The target is Ycf54, with the sequence: MIIKKSKLSNDEKFVAKYYFVAASNKFLLLSEPLEEILRERVQHYKRIKKPIDFWLLRSPAFLQSEQMKEFKDSLANDCCAIVSTQQSFIVWLKLRLNHVAKGEFFAPTLDIPKPLSFDAKS

The starting minibinder is: QEESEEEEEEEEFMEEFREFMREFMKQFREIMREFMEEGGRDRRLRRRDMRRMMEALEDFLEMMMIFLAKNA

The two are predicted to dock like this:
Amino acid sequence: MIIKKSKLSNDEKFVAKYYFVAASNKFLLLSEPLEEILRERVQHYKRIKKPIDFWLLRSPAFLQSEQMKEFKDSLANDCCAIVSTQQSFIVWLKLRLNHVAKGEFFAPTLDIPKPLSFDAKS
Amino acid sequence: QEESEEEEEEEEFMEEFREFMREFMKQFREIMREFMEEGGRDRRLRRRDMRRMMEALEDFLEMMMIFLAKNA
């Protein structure tokens, strides 16, 4: 396990742990509870001046990694994910959304060089 | 100044934890109600409801472990 020190480094050498929920694009992008949850959380972060630590990724690149090989086999082909460094937020999302898969990964690594990248469909 | 930021973070987590608890209890009571209403009629429904309860408890325990780690 590697301790995160990303805010102390100009370099992406330090590895951090990321948590996520994933499901089909149709399920997540049409979810009214999800849209409301994300909107309210952004507004709250603005009020307390907290940097954003959660992201919605369409076709997340990390799902194509070796770390995620077995996880990906259980998912639909057209997935999106909500990723965060805050474990509790991801557990909360799983509770609220009910039918999503939950997981975690470490990045940056050679396998996942850019944790928040997503692919335009090729 | 760092103590003030730590207090704000703890208060924010406690609010999120309370909201998590309310939603968890709401969902767990619903599963329990369905179990009590249908539990004696169909083994598949009993097994389904038991799985749902176990999954909810697993998520609850994960949140509790996060809470304990933050307050250790």
């Amino acid at each position: 396990m590697i301790i995160k020190k990303s805010k102390l480094s100009n370099d992406e050498k330090f590895v951090a742990k990321y948590y996520f929920v994933a499901a089909s694009n149709k399920f997540l992008l049409l979810s009214e509870p999800l849209e409301e949850i994300l909107r309210e959380r952004v507004q709250h972060y603005k009020r307390i001046k907290k940097p954003i630590d959660f992201w919605l990724l369409r076709s997340p690149a990390f799902l194509q990694s070796e770390q995620m090989k077995e996880f990906k086999d259980s998912l639909a082909n057209d997935c999106c994910a909500i990723v965060s460094t805050q474990q509790s937020f991801i557990v909360w999302l799983k509770l609220r959304l009910n039918h999503v898969a939950k997981g975690e990964f470490f990045a940056p690594t050679l396998d996942i060089p850019k944790p928040l990248s997503f692919d335009a469909k090729s | 100044q760092e103590e003030s930021e730590e207090e704000e973070e703890e208060e924010e987590f406690m609010e999120e934890f309370r909201e998590f608890m309310r939603e968890f209890m709401k969902q767990f009571r619903e599963i329990m109600r369905e179990f009590m209403e249908e539990g004696g009629r169909d083994r598949r429904l009993r097994r389904r409801d038991m799985r749902r309860m176990m999954e909810a408890l697993e998520d609850f325990l994960e949140m509790m472990m996060i809470f304990l780690a933050k307050n250790a």

All structures and binding outcomes described here are computed predictions, and none has been measured.

## Design 1: E12N

Q: Should E12N go into the affinity-maturation round?

A: No, it is predicted to undermine binding. E12, on the binder's first helix, hydrogen-bonds to target H44. Asparagine is shorter and uncharged, so it may not sustain that bond, though the variant has no reliable pose to inspect. The starting design remains the parent sequence, the best so far and the one each substitution is made in.

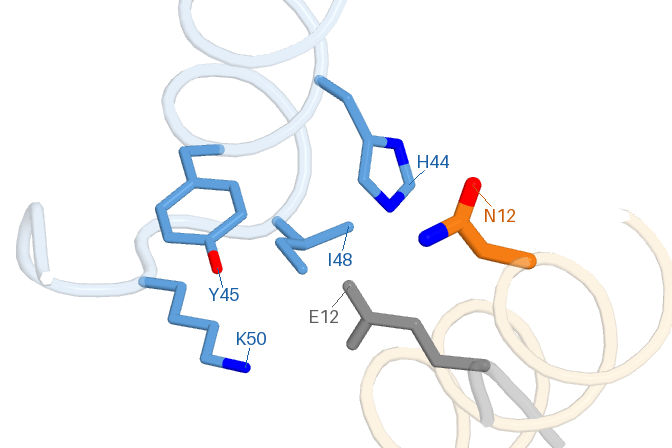
E12N, with the old side chain in gray, the new one in orange, and target H44, Y45, I48 and K50 in blue. The close-ups each come from a single predicted structure, whose polar contacts are dashed; only those that persist from model to model count as bonds in the text.

## Design 2: F20M

Q: Does F20M improve binding to the target?

A: No, it makes predicted binding worse. F20, also on the first helix, rests against a hydrophobic patch formed by target V91, W92 and L95. With methionine, the binder's placement becomes uncertain. A flexible side chain is probably a poor replacement for the flat ring.

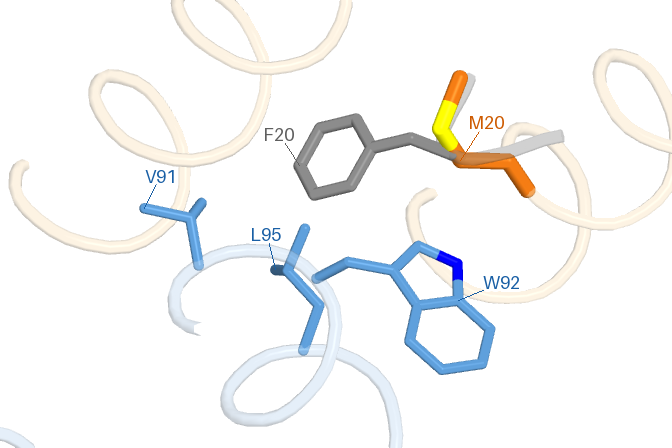
F20M beside target V91, W92 and L95.

## Design 3: E23K

Q: Does the E23K variant retain less affinity than the parent sequence?

A: Yes, it is expected to retain less. Binder E23, a turn beyond F20, lies against target W92, L95 and R96. The lysine variant cannot be placed with confidence, perhaps because it brings a positive charge toward the positive R96.

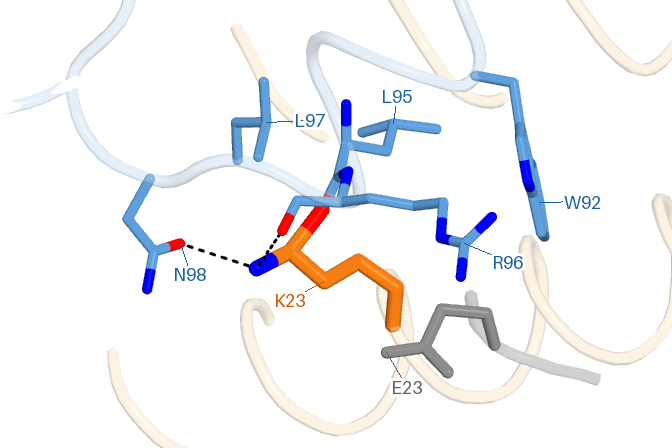
E23K with target W92, L95, R96, L97 and N98.

## Design 4: F13Y

Q: So if I introduce F13Y, does binding go down?

A: Yes, predicted binding drops. F13, on the first helix, only grazes target S88, and the tyrosine variant has no dependable pose. The added hydroxyl may be hard to accommodate, but so light a contact explains little.

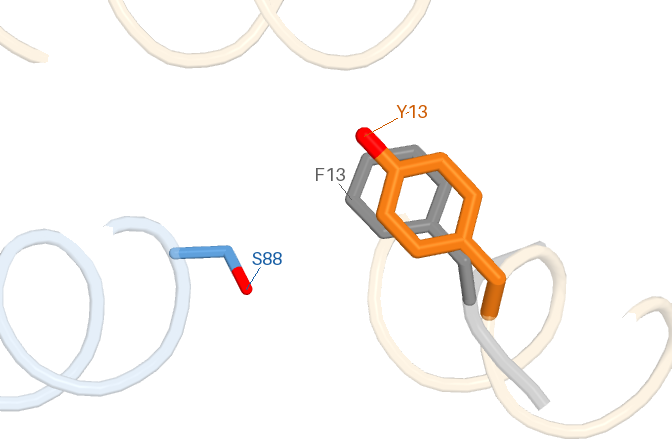
F13Y next to target S88.

## Design 5: D59S

Q: Does D59S belong in the affinity-maturation round?

A: Yes, it is predicted to boost binding. D59, on the binder's second helix, sits against target K94 and forms a salt bridge with it. Serine only brushes target V91, K94 and L95, so the contacts do not explain the gain. Possibly, holding a charge beside the hydrophobic patch costs more than the bridge repays. D59S joins the parent sequence.

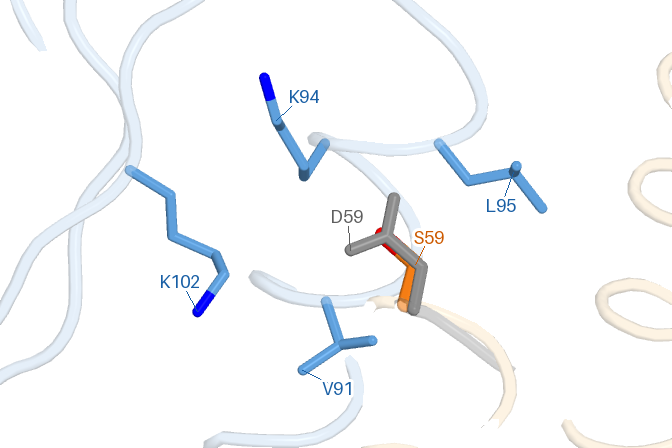
D59S among target V91, K94, L95 and K102.

## Design 6: E62Q

Q: Does E62Q improve binding?

A: No, modelled binding gets worse. On the second helix, E62 hydrogen-bonds to target Q87, touches V91 and forms a salt bridge with K102. Glutamine keeps the V91 contact, but loses the Q87 bond and offers K102 only a hydrogen bond. Binder E23 gains a salt bridge with target R96, which apparently does not compensate.

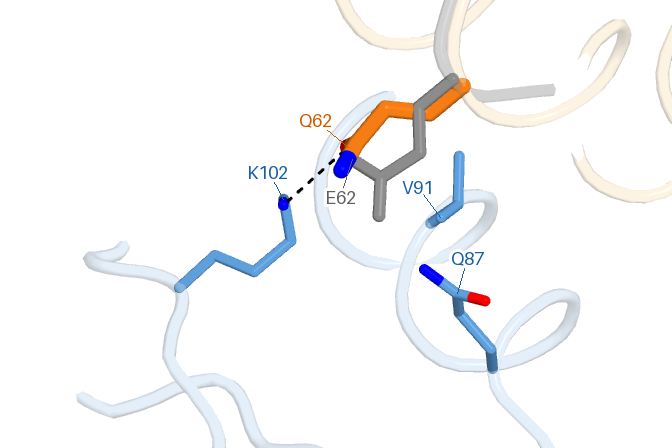
E62Q with target Q87, V91 and K102.

## Design 7: F20M

Q: With D59S in place, does the F20M variant retain less affinity than the parent sequence?

A: Yes, it is predicted to retain far less. Binder F20 still covers target V91, W92 and L95, and methionine again leaves the pose unresolved. The serine on the second helix does not seem to make the ring dispensable.

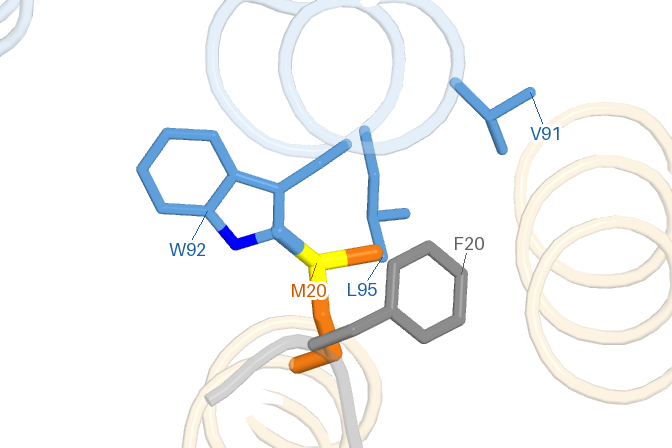
F20M against target V91, W92 and L95.

## Design 8: F20G

Q: If I introduce F20G, does binding go down?

A: Yes, computed binding drops steeply. Glycine removes the whole side chain that meets target V91, W92 and L95, and no trustworthy pose emerges. Its flexible backbone may also loosen the first helix.

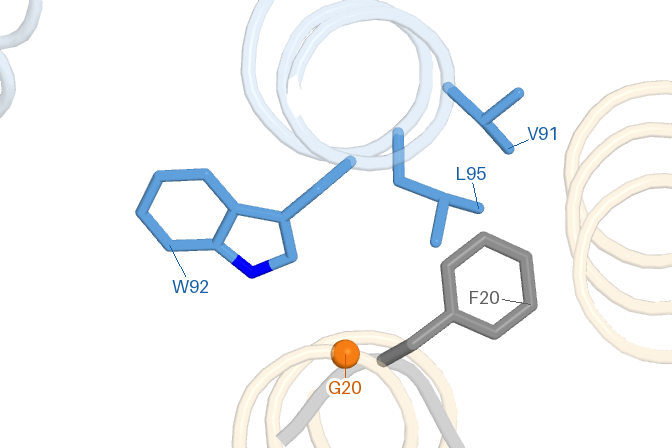
F20G facing target V91, W92 and L95.

## Design 9: R52V

Q: Should R52V be carried forward?

A: No, it is predicted to undermine binding severely. R52, on the second helix, has no consistent contact with the target, yet the valine variant cannot be placed reliably. The cause may lie within the binder, since valine branches close to the backbone and suits helices less well than arginine.

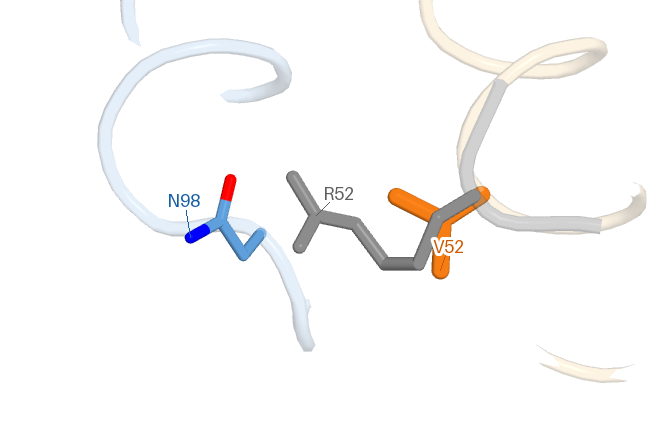
R52V overlaid on the parent sequence's pose, near target N98.

## Design 10: R52Y

Q: Does R52Y improve binding to the target?

A: No, it makes predicted binding worse. Tyrosine reaches target H99, whereas the arginine has no lasting partner on the target. An added contact is evidently not enough, and what is lost with the arginine remains unclear.

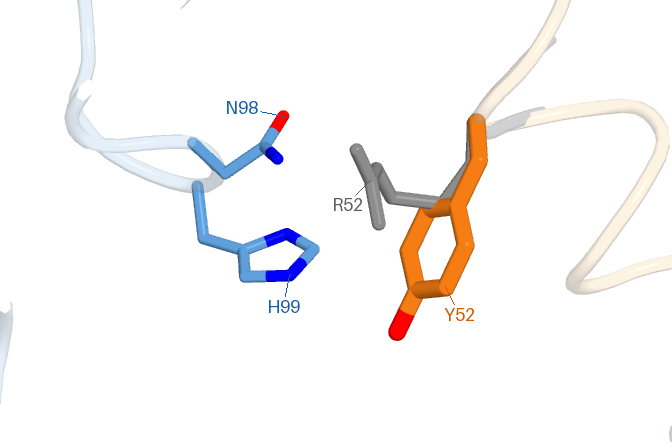
R52Y with target N98 and H99.

## Design 11: R52G

Q: Does the R52G variant hold less affinity than the parent sequence?

A: Yes, its expected affinity is far lower. There is no stable target contact to lose, yet the pose becomes uncertain. Glycine, valine and tyrosine all remove a positive charge and favor helices less than arginine does, so either effect could underlie the results here.

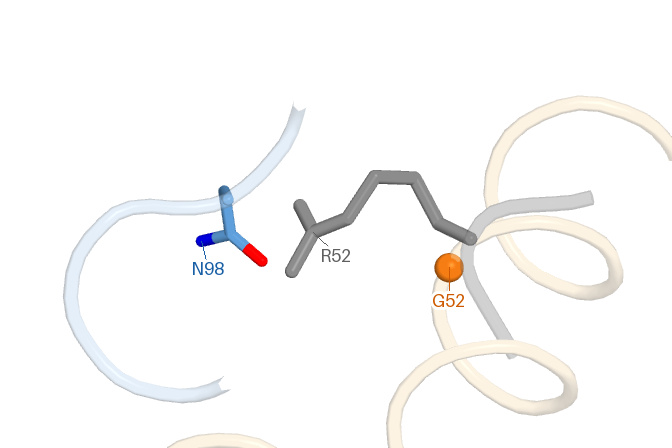
R52G near target N98.

## Design 12: E16D

Q: So if I introduce E16D, does binding go down?

A: No, predicted binding goes up. E16, on the first helix, forms a salt bridge with target R41. Aspartate keeps it, nestles against target S88 and F89, and hydrogen-bonds to S88 and the F89 backbone. Being one carbon shorter seems to position the carboxylate for these extra partners.

Elsewhere, binder E15 gains a hydrogen bond to target H44, and binder I66 trades its contact with target S88 for V91. E16D joins the parent sequence.

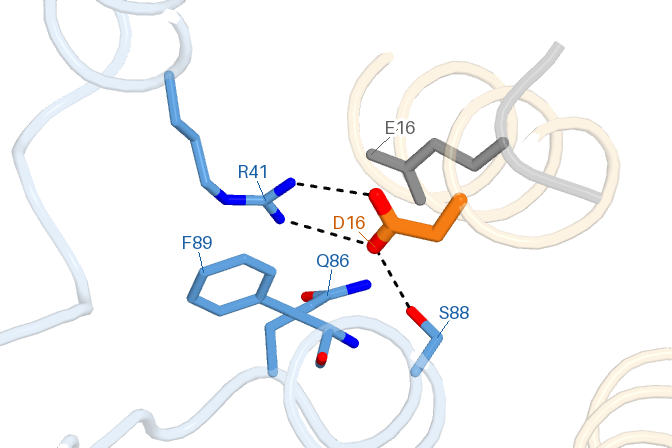
E16D among target R41, Q86, S88 and F89.

## Design 13: Q27K

Q: Should Q27K go into the affinity-maturation round?

A: No, it is predicted to weaken binding. Q27, on the first helix, leans on target L95 and hydrogen-bonds to its backbone, and lysine does both too. Binder F24 gains a contact with L95, and binder E62 a hydrogen bond to target Q87. However, binder D16 loses its packing on target S88 and its bonds to S88 and the F89 backbone. That distant loss may outweigh the gains.

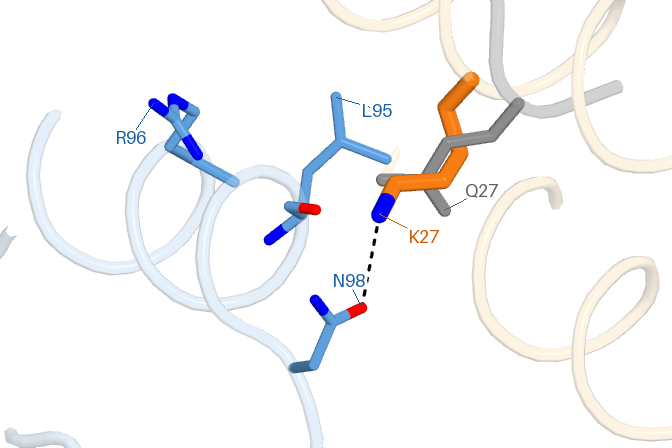
Q27K beside target L95, R96 and N98.

## Design 14: A56G

Q: Does A56G improve binding?

A: No, computed binding is worse. At this second-helix position, alanine and glycine both just skim target L95, but the variant loses the contact between binder I66 and target V91. Glycine may make the helix less steady.

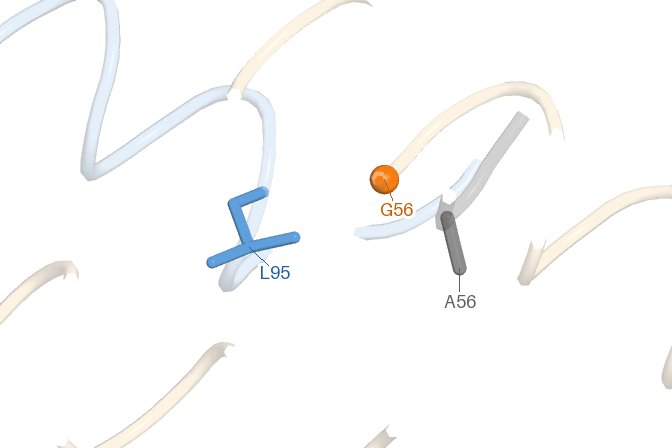
A56G next to target L95.

## Design 15: F20W

Q: Does the F20W variant retain less affinity than the parent sequence?

A: Yes, far less in the prediction. Tryptophan is aromatic too, but may be too bulky for phenylalanine's place against target V91, W92 and L95, and it yields no convincing pose. Taken with methionine and glycine, this suggests that the patch selects for shape as well as hydrophobicity.

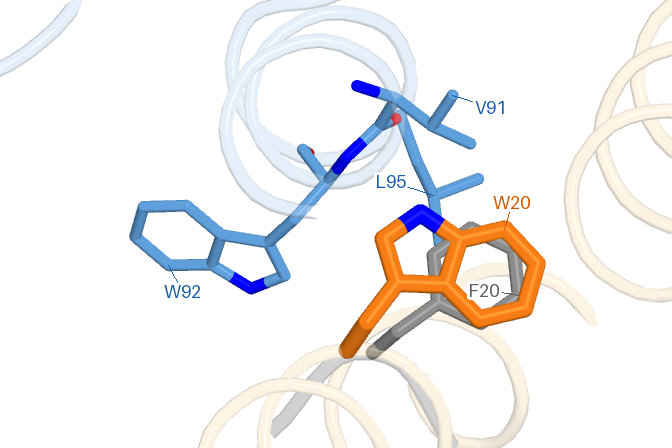
F20W overlaid on the parent sequence's pose, with target V91, W92 and L95.

## Design 16: Q27D

Q: If I introduce Q27D, does binding go down?

A: Yes, modelled binding falls sharply, and the pose is left in doubt. Aspartate is shorter than glutamine and cannot normally donate a side-chain hydrogen bond, so it probably loses the link to the backbone of target L95. Lysine keeps that link, which fits its smaller penalty.

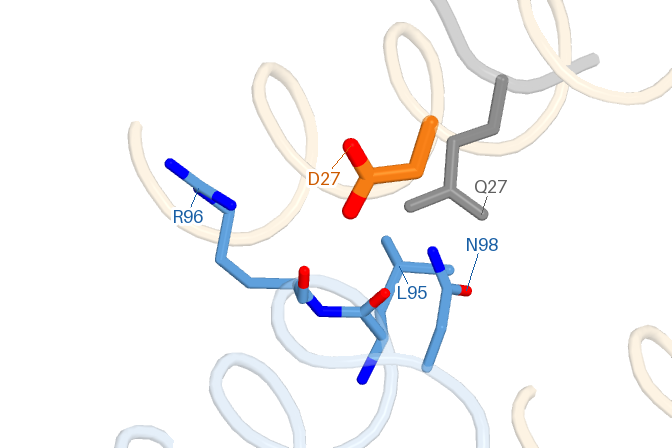
Q27D overlaid on the parent sequence's pose, with target L95, R96 and N98.

## Design 17: E8K

Q: Does E8K belong in the affinity-maturation round?

A: Yes, it is predicted to boost binding. E8, early in the first helix, makes no persistent contact with the target. Lysine hydrogen-bonds to the backbone of target I48 and K49, where a helix gives way to a loop. Exposed carbonyls at a helix end suit an ammonium group, which may explain the gain. Binder E12 also settles against target R41, while binder I66 leaves target V91. E8K joins the parent sequence.

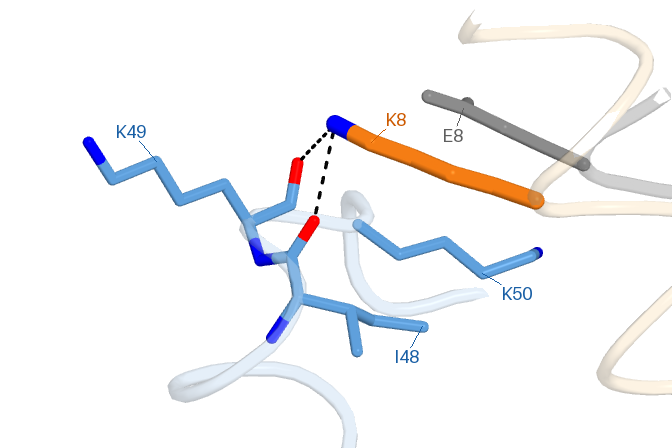
E8K with target I48, K49 and K50.

## Design 18: E19R

Q: Does E19R improve binding to the target?

A: Yes, predicted binding improves. On the first helix, glutamate and arginine both lie against target W92, and arginine also brings its positive charge close to target R41. Meanwhile, binder E23 gains a salt bridge with target R96. Arginine often pairs well with a tryptophan ring, and that plus the new bridge may outweigh the repulsion. E19R joins the parent sequence.

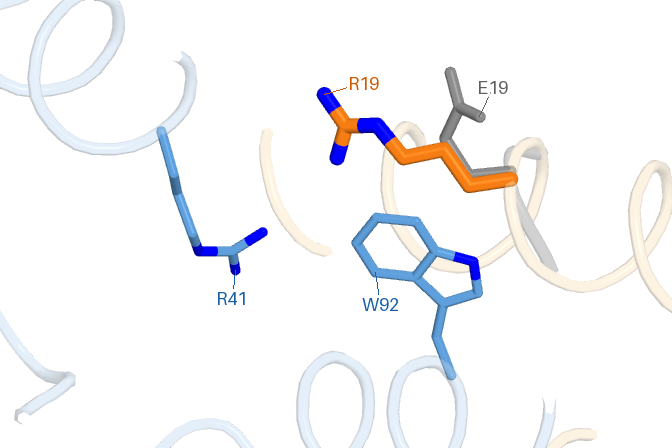
E19R beside target R41 and W92.

## The final design

The best design combines E8K+E16D+E19R+D59S and is predicted to bind far better than the starting minibinder, with a confidently modelled interface.

Its sequence is: QEESEEEKEEEEFMEDFRRFMREFMKQFREIMREFMEEGGRDRRLRRRDMRRMMEALESFLEMMMIFLAKNA

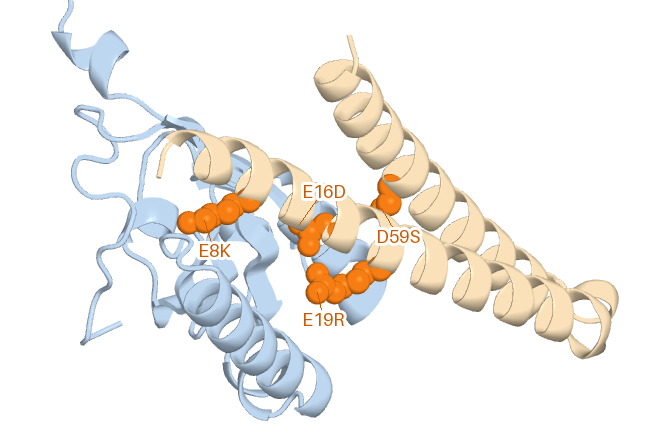
The final complex, with the target in pale blue, the binder in pale orange and the substituted side chains as orange spheres.

## What Ycf54 wants from a binder

The predictions favor a close hydrophobic fit over target V91, W92 and L95, with phenylalanine at binder position 20 preferred to every replacement tried. Binder M63 adds packing on target S88 and V91, and I66 on target Q87, though neither is varied here. At position 13, beside target S88, phenylalanine is favored over tyrosine.

Around that center, they favor acidic binder residues facing the target's positive charges: E12 and D16 toward R41, E23 toward R96, and E62 toward K102. Length appears to count, since the shorter aspartate at 16 also bonds to target S88 and the F89 backbone. Long hydrogen-bond donors suit the target's exposed backbone, with binder K8 reaching I48 and K49, and binder Q27 reaching L95. Arginine is preferred to glutamate at binder position 19, against target W92, and serine to aspartate at 59.

The predictions argue against removing the binder's negative charge at 12, 23 or 62, putting lysine or aspartate at 27, and placing glycine at helical positions 20, 52 or 56. They also favor keeping binder R52, even though no lasting contact with the target accounts for its value.